The target is a HEAT repeat domain-containing protein from Burkholderiaceae.

Target sequence: MENEGEIRLARELYAKCAIDFWVVLNERGHKPANRISNKARSLLESWGERGKAVDLLYPLLSHEQEAVRLAAATGLLDYGAPAQAIAVLRDISKNPEGFMAVTARILLRKHGISSLEDGSVH

Starting minibinder sequence: MTPEEKTLEAAKRLAKKYGLDLSDSEIQTAADFISEMLRTFSPNISDKDTKIGLQAFIFFSGNPAIDPEEYYAMLAEVAEEAKEIFKAS

Here is the predicted structure of the unmutated complex.
Amino acid sequence: MENEGEIRLARELYAKCAIDFWVVLNERGHKPANRISNKARSLLESWGERGKAVDLLYPLLSHEQEAVRLAAATGLLDYGAPAQAIAVLRDISKNPEGFMAVTARILLRKHGISSLEDGSVH
Amino acid sequence: MTPEEKTLEAAKRLAKKYGLDLSDSEIQTAADFISEMLRTFSPNISDKDTKIGLQAFIFFSGNPAIDPEEYYAMLAEVAEEAKEIFKAS
Repeated sequence: MENEGEIRLARELYAKCAIDFWVVLNERGHKPANRISNKARSLLESWGERGKAVDLLYPLLSHEQEAVRLAAATGLLDYGAPAQAIAVLRDISKNPEGFMAVTARILLRKHGISSLEDGSVH
Repeated sequence: MTPEEKTLEAAKRLAKKYGLDLSDSEIQTAADFISEMLRTFSPNISDKDTKIGLQAFIFFSGNPAIDPEEYYAMLAEVAEEAKEIFKAS
């Protein structure tokens, strides 16, 4: 009961960090954005130490905002890389435009996961 | 050499110049990101958008043990060389 309320609050905070990262990076620059990313990373690490990183992030894979889906999928790559996280990255990677699509494509490649039909340029 | 191969060679050289403790795999990933960014946004990408892309790379794909300011400085220099490589191709 208390644990459920705590994780819901943490999940909301992680999602807010994911959204704010892109806004702040674009409007304020890298140092404020780094503070947001460090906060998100610390939050995930705290829950990961409790064995609850998947519980924290998995519900965010279906979030309405792409930035949140990307951040959740990225975090889950270090916690078993579940099939649904990979599917989210593949979906985002198919967008021909935007930094989130570039990011997703590189994350898949870094982890040795085919981004299917996303041809390499020679 | 392809533009991507030339970008990888620049990344290897500049990682040594900056003395960053990056593995071959990390250097490859960084070069791949820069090439992918330039393919997606064109080599005429603005300086502002370049900065956004490199900072996103550091957050999502970077090595958190590396000082982000030094990492960014190296990546920015790779990106500037890569822009010229891609414009010439």

All the structures and binding effects described here come from computation, not from measurement.

The first trial changes the binder's Phe41 to Tyr, in helix 2, and predicted affinity is lost as a result. Phe41 rests against Gly98 and Phe99 of the target, where a loop meets a helix. Tyrosine keeps those contacts and adds hydrogen bonds to the backbone of both residues. A hydroxyl must give up water to enter an interface, and here the new bonds may not repay that cost. The starting sequence remains the working design.

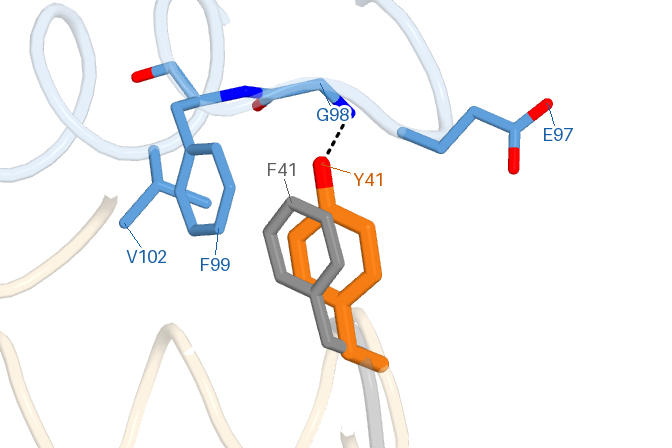
Binder Phe41 to Tyr, with the old side chain in gray, the new one in orange, and target residues Glu97, Gly98, Phe99 and Val102 in blue. Each close-up shows one of several predicted models, with close polar atoms joined by dashes; some don't hold up in repeat predictions, and the text doesn't count them.

Once the substitution Arg39 to Phe is made, also in the binder's helix 2, the modelled interaction is preserved at about its previous strength. Neither side chain keeps up a contact with the target, which probably explains why trading a positive charge for an aromatic ring matters so little. The working design keeps Arg39.

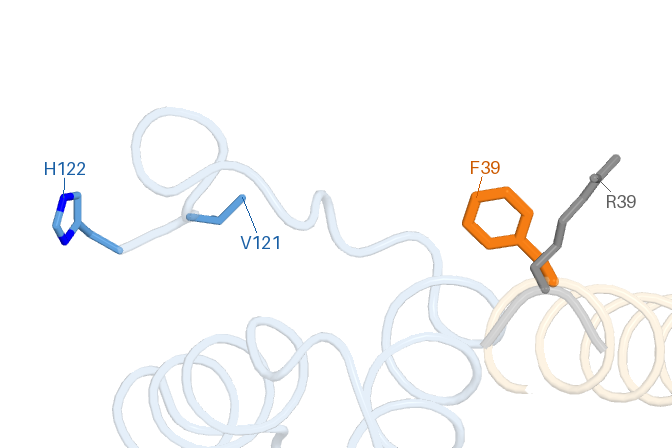
Binder Arg39 to Phe, shown with target residues Val121 and His122.

The next trial changes the binder's Phe41 to Trp, and against the working design this variant loses on predicted affinity. Tryptophan lies against the target's Gly98 and Phe99, just as phenylalanine does, so the contacts alone do not explain the loss. The larger ring system finds no additional partner and may be harder to accommodate beside the loop.

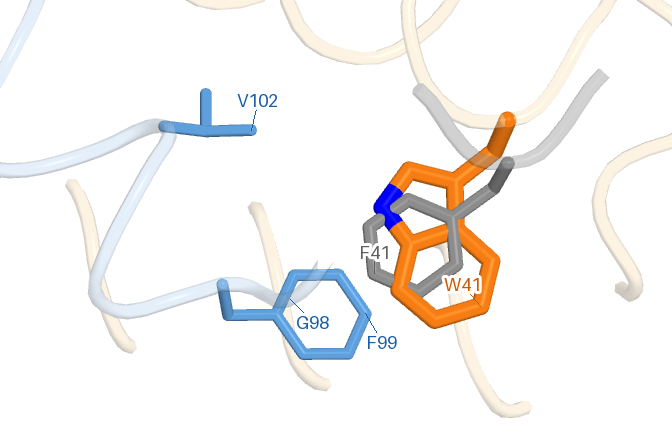
Binder Phe41 to Trp, shown with target residues Gly98, Phe99 and Val102.

Introducing Ile52 to Lys into helix 3 of the binder decreases its computed affinity. Isoleucine nestles among the target's Leu25, Asn26 and Phe99, whereas lysine retains Leu25 and Phe99 but loses Asn26. A flexible chain with a charged tip is probably a poor replacement for a compact, branched hydrocarbon in these largely nonpolar surroundings. Ile52 stays.

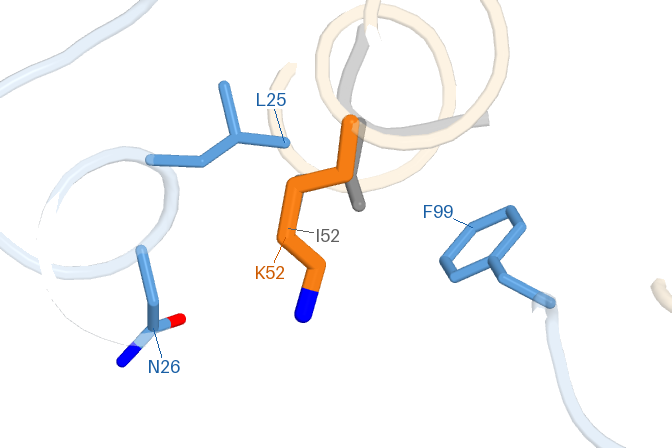
Binder Ile52 to Lys, shown with target residues Leu25, Asn26 and Phe99.

With Gln55 to Leu, further along helix 3, the design is predicted to be a far worse binder than the working design. Both side chains touch the target's Leu25 and His30, and the differences appear elsewhere. Binder Ile52 loses contact with target Asn26, the backbone hydrogen bond from binder Ser61 to target Lys110 disappears, and binder Tyr72 comes to rest on target His30. These scattered changes suggest that the binder sits differently, although the local contacts do not show why. The substitution is dropped.

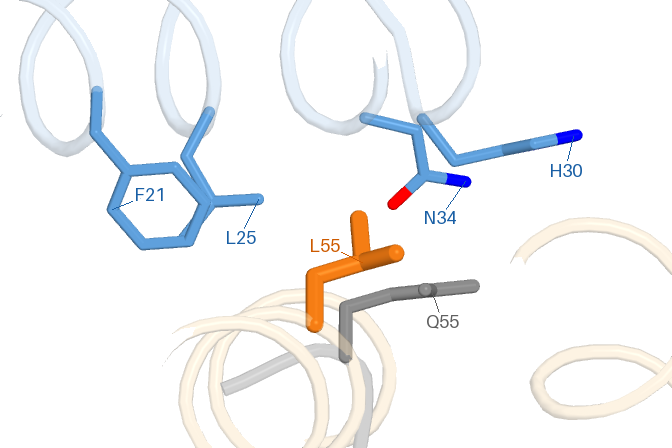
Binder Gln55 to Leu, shown with target residues Phe21, Leu25, His30 and Asn34.

The Arg39 to Lys variant of the binder is expected to engage the target about as strongly as the working design does. Lysine conserves the positive charge and, like arginine, has no lasting partner on the target. With both a conservative and a drastic substitution making little difference, position 39 appears to lie outside the interface. Arginine is retained.

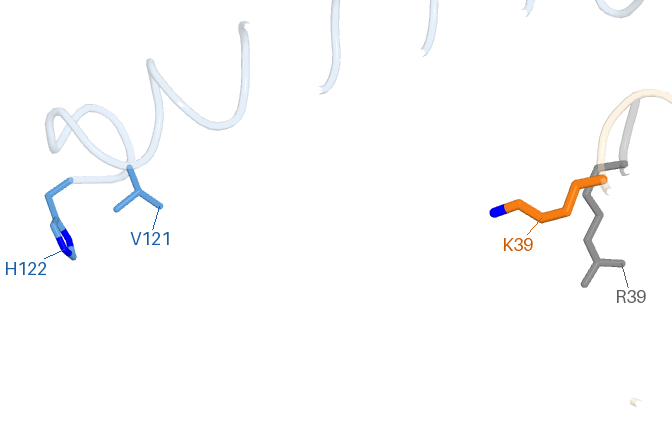
Binder Arg39 to Lys, shown with target residues Val121 and His122.

As a result of Asp49 to Tyr, in the binder's helix 3, predicted affinity toward the target is lost. Aspartate sits against the target's Phe99, and so does tyrosine, which picks up nothing new. Aromatic rings can pair favorably, but only with suitable spacing and orientation. The contacts leave the cause open, though the bulky ring may fit poorly here. The working design keeps Asp49.

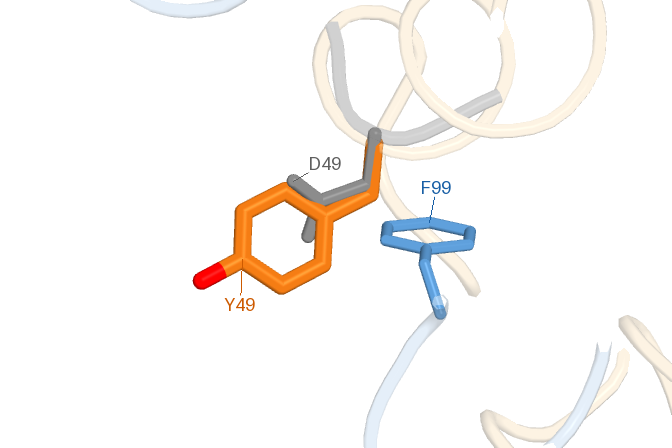
Binder Asp49 to Tyr, shown with target residue Phe99.

Once Phe59 to His is made in helix 3 of the binder, the modelled interaction is strengthened. Phenylalanine lies against the target's Phe21 and Ser37, and histidine keeps both contacts while adding a hydrogen bond to Ser37. Its ring seems to suit this mixed patch, offering a flat face to the aromatic neighbor and a polar nitrogen to the serine. His59 is carried forward into the working design.

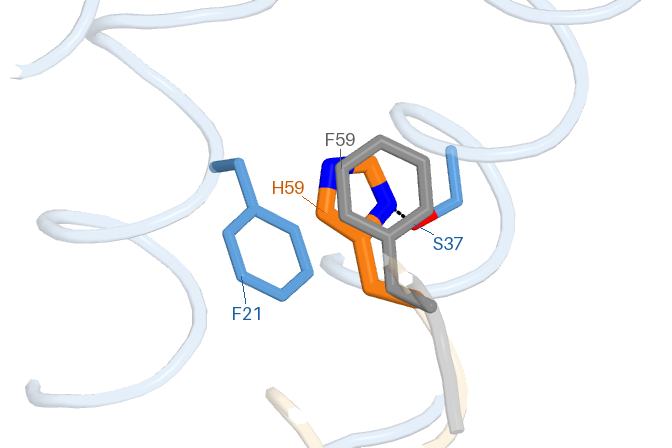
Binder Phe59 to His, shown with target residues Phe21 and Ser37.

The following trial changes the neighboring binder residue, Phe60 to Asp. Against the updated working design, the variant loses heavily on predicted affinity. Phe60 fits among the target's Trp22, Leu70, Thr74 and Thr103, residues far apart in sequence that the fold brings together. Aspartate reaches only Thr103. It probably leaves much of this largely nonpolar pocket empty while placing a charge where water has little access. Phe60 stays.

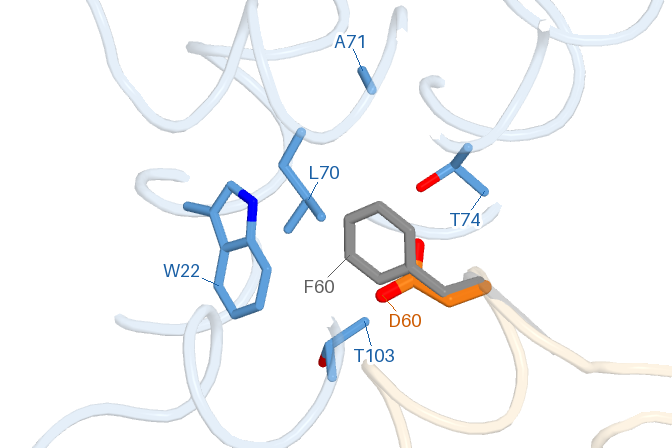
Binder Phe60 to Asp, shown with target residues Trp22, Leu70, Ala71, Thr74 and Thr103.

Changing Glu36 to Pro in the binder's helix 2 gives what is computed to be a far worse binder than the working design. Glutamate lies along the target's Val102, Arg105 and Ile106 and forms salt bridges with Arg105 and Arg109. Proline sustains none of this. The damage also spreads along the helix: binder Thr29 loses target Lys110, and binder Thr40 loses both its contact with target Val102 and its hydrogen bond to Arg105. Proline lacks the backbone amide hydrogen that a helix relies on, so distortion probably compounds the loss of charge pairing. Glu36 is kept.

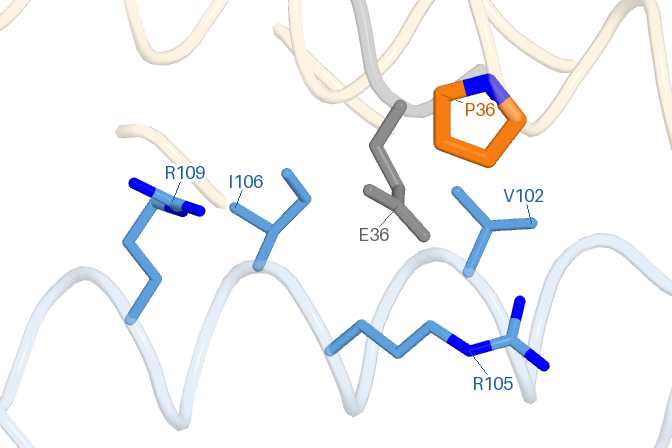
Binder Glu36 to Pro, shown with target residues Val102, Arg105, Ile106 and Arg109.

The Gln55 to Trp variant of the binder is predicted to engage the target more strongly than the working design does. Tryptophan preserves glutamine's contacts with the target's Leu25 and His30 and extends to Asn34. Since leucine fares so badly at this position, hydrophobicity alone is an unlikely explanation. Reach may matter more, as may the polar NH group that glutamine and tryptophan both carry in their side chains. Trp55 joins His59 in the working design.

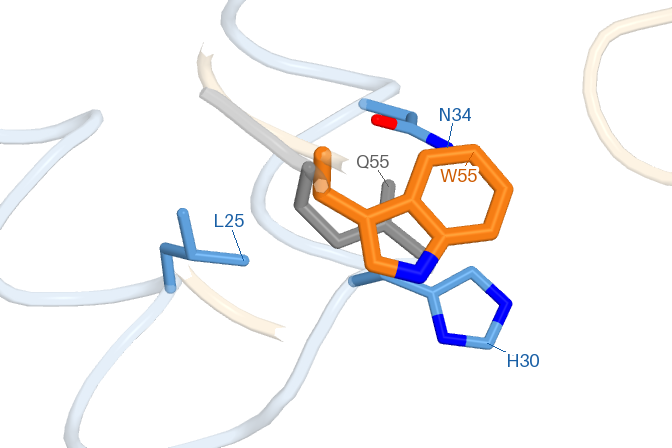
Binder Gln55 to Trp, shown with target residues Leu25, His30 and Asn34.

As a result of Asp49 to Leu in the binder, computed affinity is neither clearly gained nor lost. Leucine leans on the target's Phe99 as aspartate does. The negative charge therefore seems dispensable, and the earlier loss with tyrosine more likely reflects size or shape. Leucine is not carried forward.

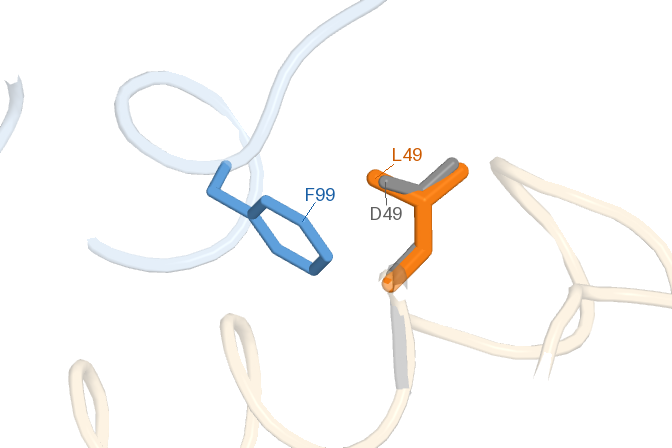
Binder Asp49 to Leu, shown with target residue Phe99.

Once Phe41 to Asp is made in the binder, the predicted interaction is undermined. Where phenylalanine covers the target's Gly98 and Phe99, aspartate only grazes Phe99. Binder Ile45 now contacts that target ring, while binder Glu36 no longer lies closely against target Arg105. Tyrosine, tryptophan and aspartate all fall short at position 41, which suggests a preference for a wholly nonpolar ring of moderate size. Phe41 remains.

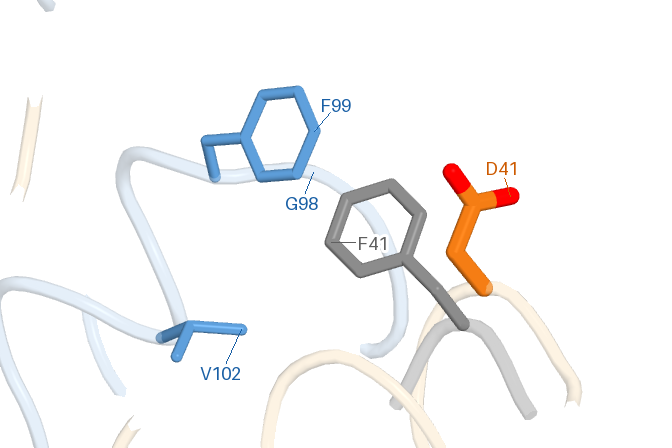
Binder Phe41 to Asp, shown with target residues Gly98, Phe99 and Val102.

Introducing Phe60 to Leu into the binder decreases its modelled affinity. Leucine keeps the target's Thr103 but loses Trp22, Leu70 and Thr74, and binder Thr29 also parts from target Lys110. The penalty is milder than with aspartate, as might be expected for an uncharged side chain. Even so, the pocket appears to need the size and shape of the ring as well as its nonpolar character, and the working design retains Phe60.

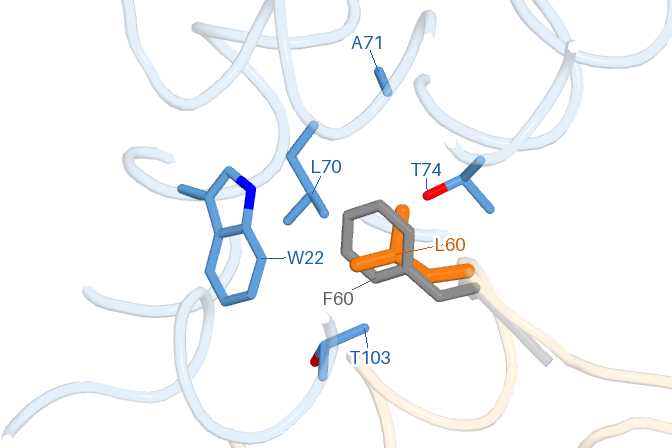
Binder Phe60 to Leu, shown with target residues Trp22, Leu70, Ala71, Thr74 and Thr103.

With Glu69 to Asn in its helix 4, the design is expected to be about as good a binder as the working design. Glutamate forms a hydrogen bond with the target's His30, while the shorter asparagine makes only glancing contact. That bond evidently contributes little, perhaps because water can satisfy both partners about as well. Glu69 is left in place.

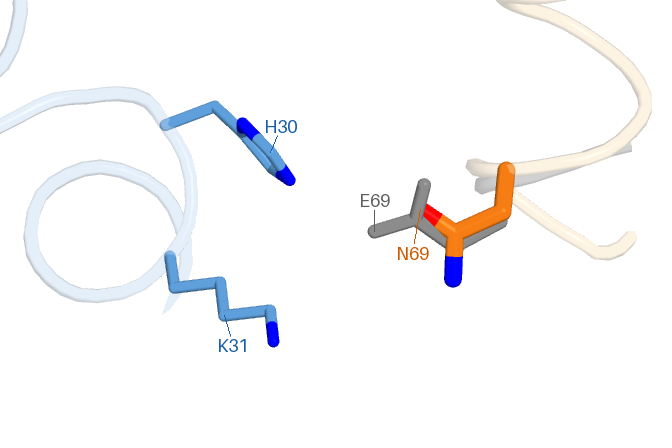
Binder Glu69 to Asn, shown with target residues His30 and Lys31.

The Gln28 to Glu variant, altered in the binder's helix 2, is computed to engage the target roughly as strongly as the working design does. Neither residue holds a stable contact with the target, so the added charge has no direct partner there. Nearby, binder Asp32 gains a contact with target Ile106, with no evident benefit. The substitution is not adopted.

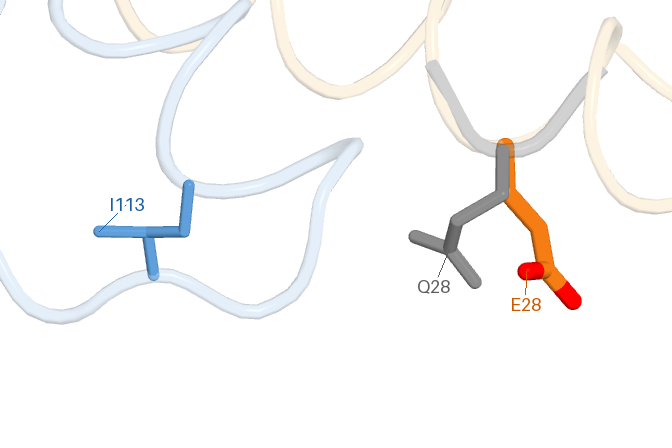
Binder Gln28 to Glu, shown with target residue Ile113.

As a result of Phe33 to Tyr, also in the binder's helix 2, predicted affinity is essentially neither gained nor lost. Both rings rest on the target's Val102 and Ile106, and the hydroxyl adds no hydrogen bond to the target. The same chemical change is costly at binder position 41, so its effect seems to depend on the surroundings of the ring's tip. Phe33 stays.

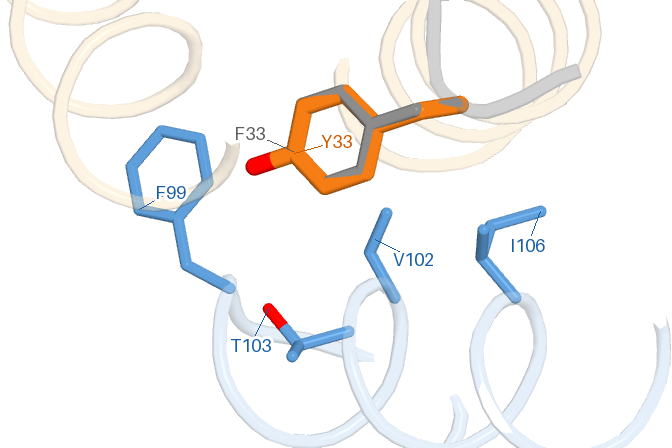
Binder Phe33 to Tyr, shown with target residues Phe99, Val102, Thr103 and Ile106.

The best design of the series carries Gln55 to Trp and Phe59 to His. It ranks far above the starting design in predicted binding, and its interface is modelled with confidence.

Final sequence: MTPEEKTLEAAKRLAKKYGLDLSDSEIQTAADFISEMLRTFSPNISDKDTKIGLWAFIHFSGNPAIDPEEYYAMLAEVAEEAKEIFKAS

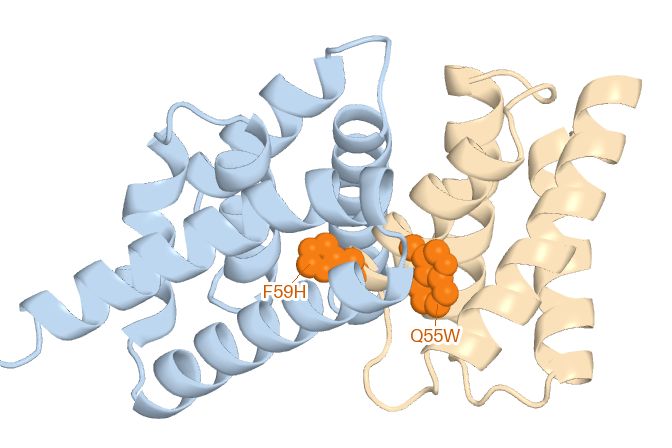
The whole final complex, with the target in pale blue, the binder in pale orange, and the binder's changed side chains, Trp55 and His59, as orange spheres.

For this target, the predictions favor an interface carried by binder helices 2 and 3. On helix 2, they favor acidic residues at positions 32 and 36 facing the target's Arg109, with Glu36 also pairing with target Arg105. Binder Thr40 adds a hydrogen bond to that arginine, although neither it nor Asp32 is varied here. Binder position 33 accepts phenylalanine or tyrosine against target Val102 and Ile106, while position 41 does best with phenylalanine over target Gly98 and Phe99.

On helix 3, the favored binder residues are a branched, nonpolar Ile52 between target Leu25 and Phe99, a broad Trp55 reaching target Asn34, a His59 that hydrogen bonds to target Ser37, and a Phe60 that fills the pocket beside target Trp22. Binder positions 28, 39 and 69 tolerate the substitutions tried, and position 49 accepts aspartate or leucine. In the binder, the predictions argue against proline at 36, charged side chains at 41, 52 or 60, larger rings at 41, tyrosine at 49, and leucine at either 55 or 60.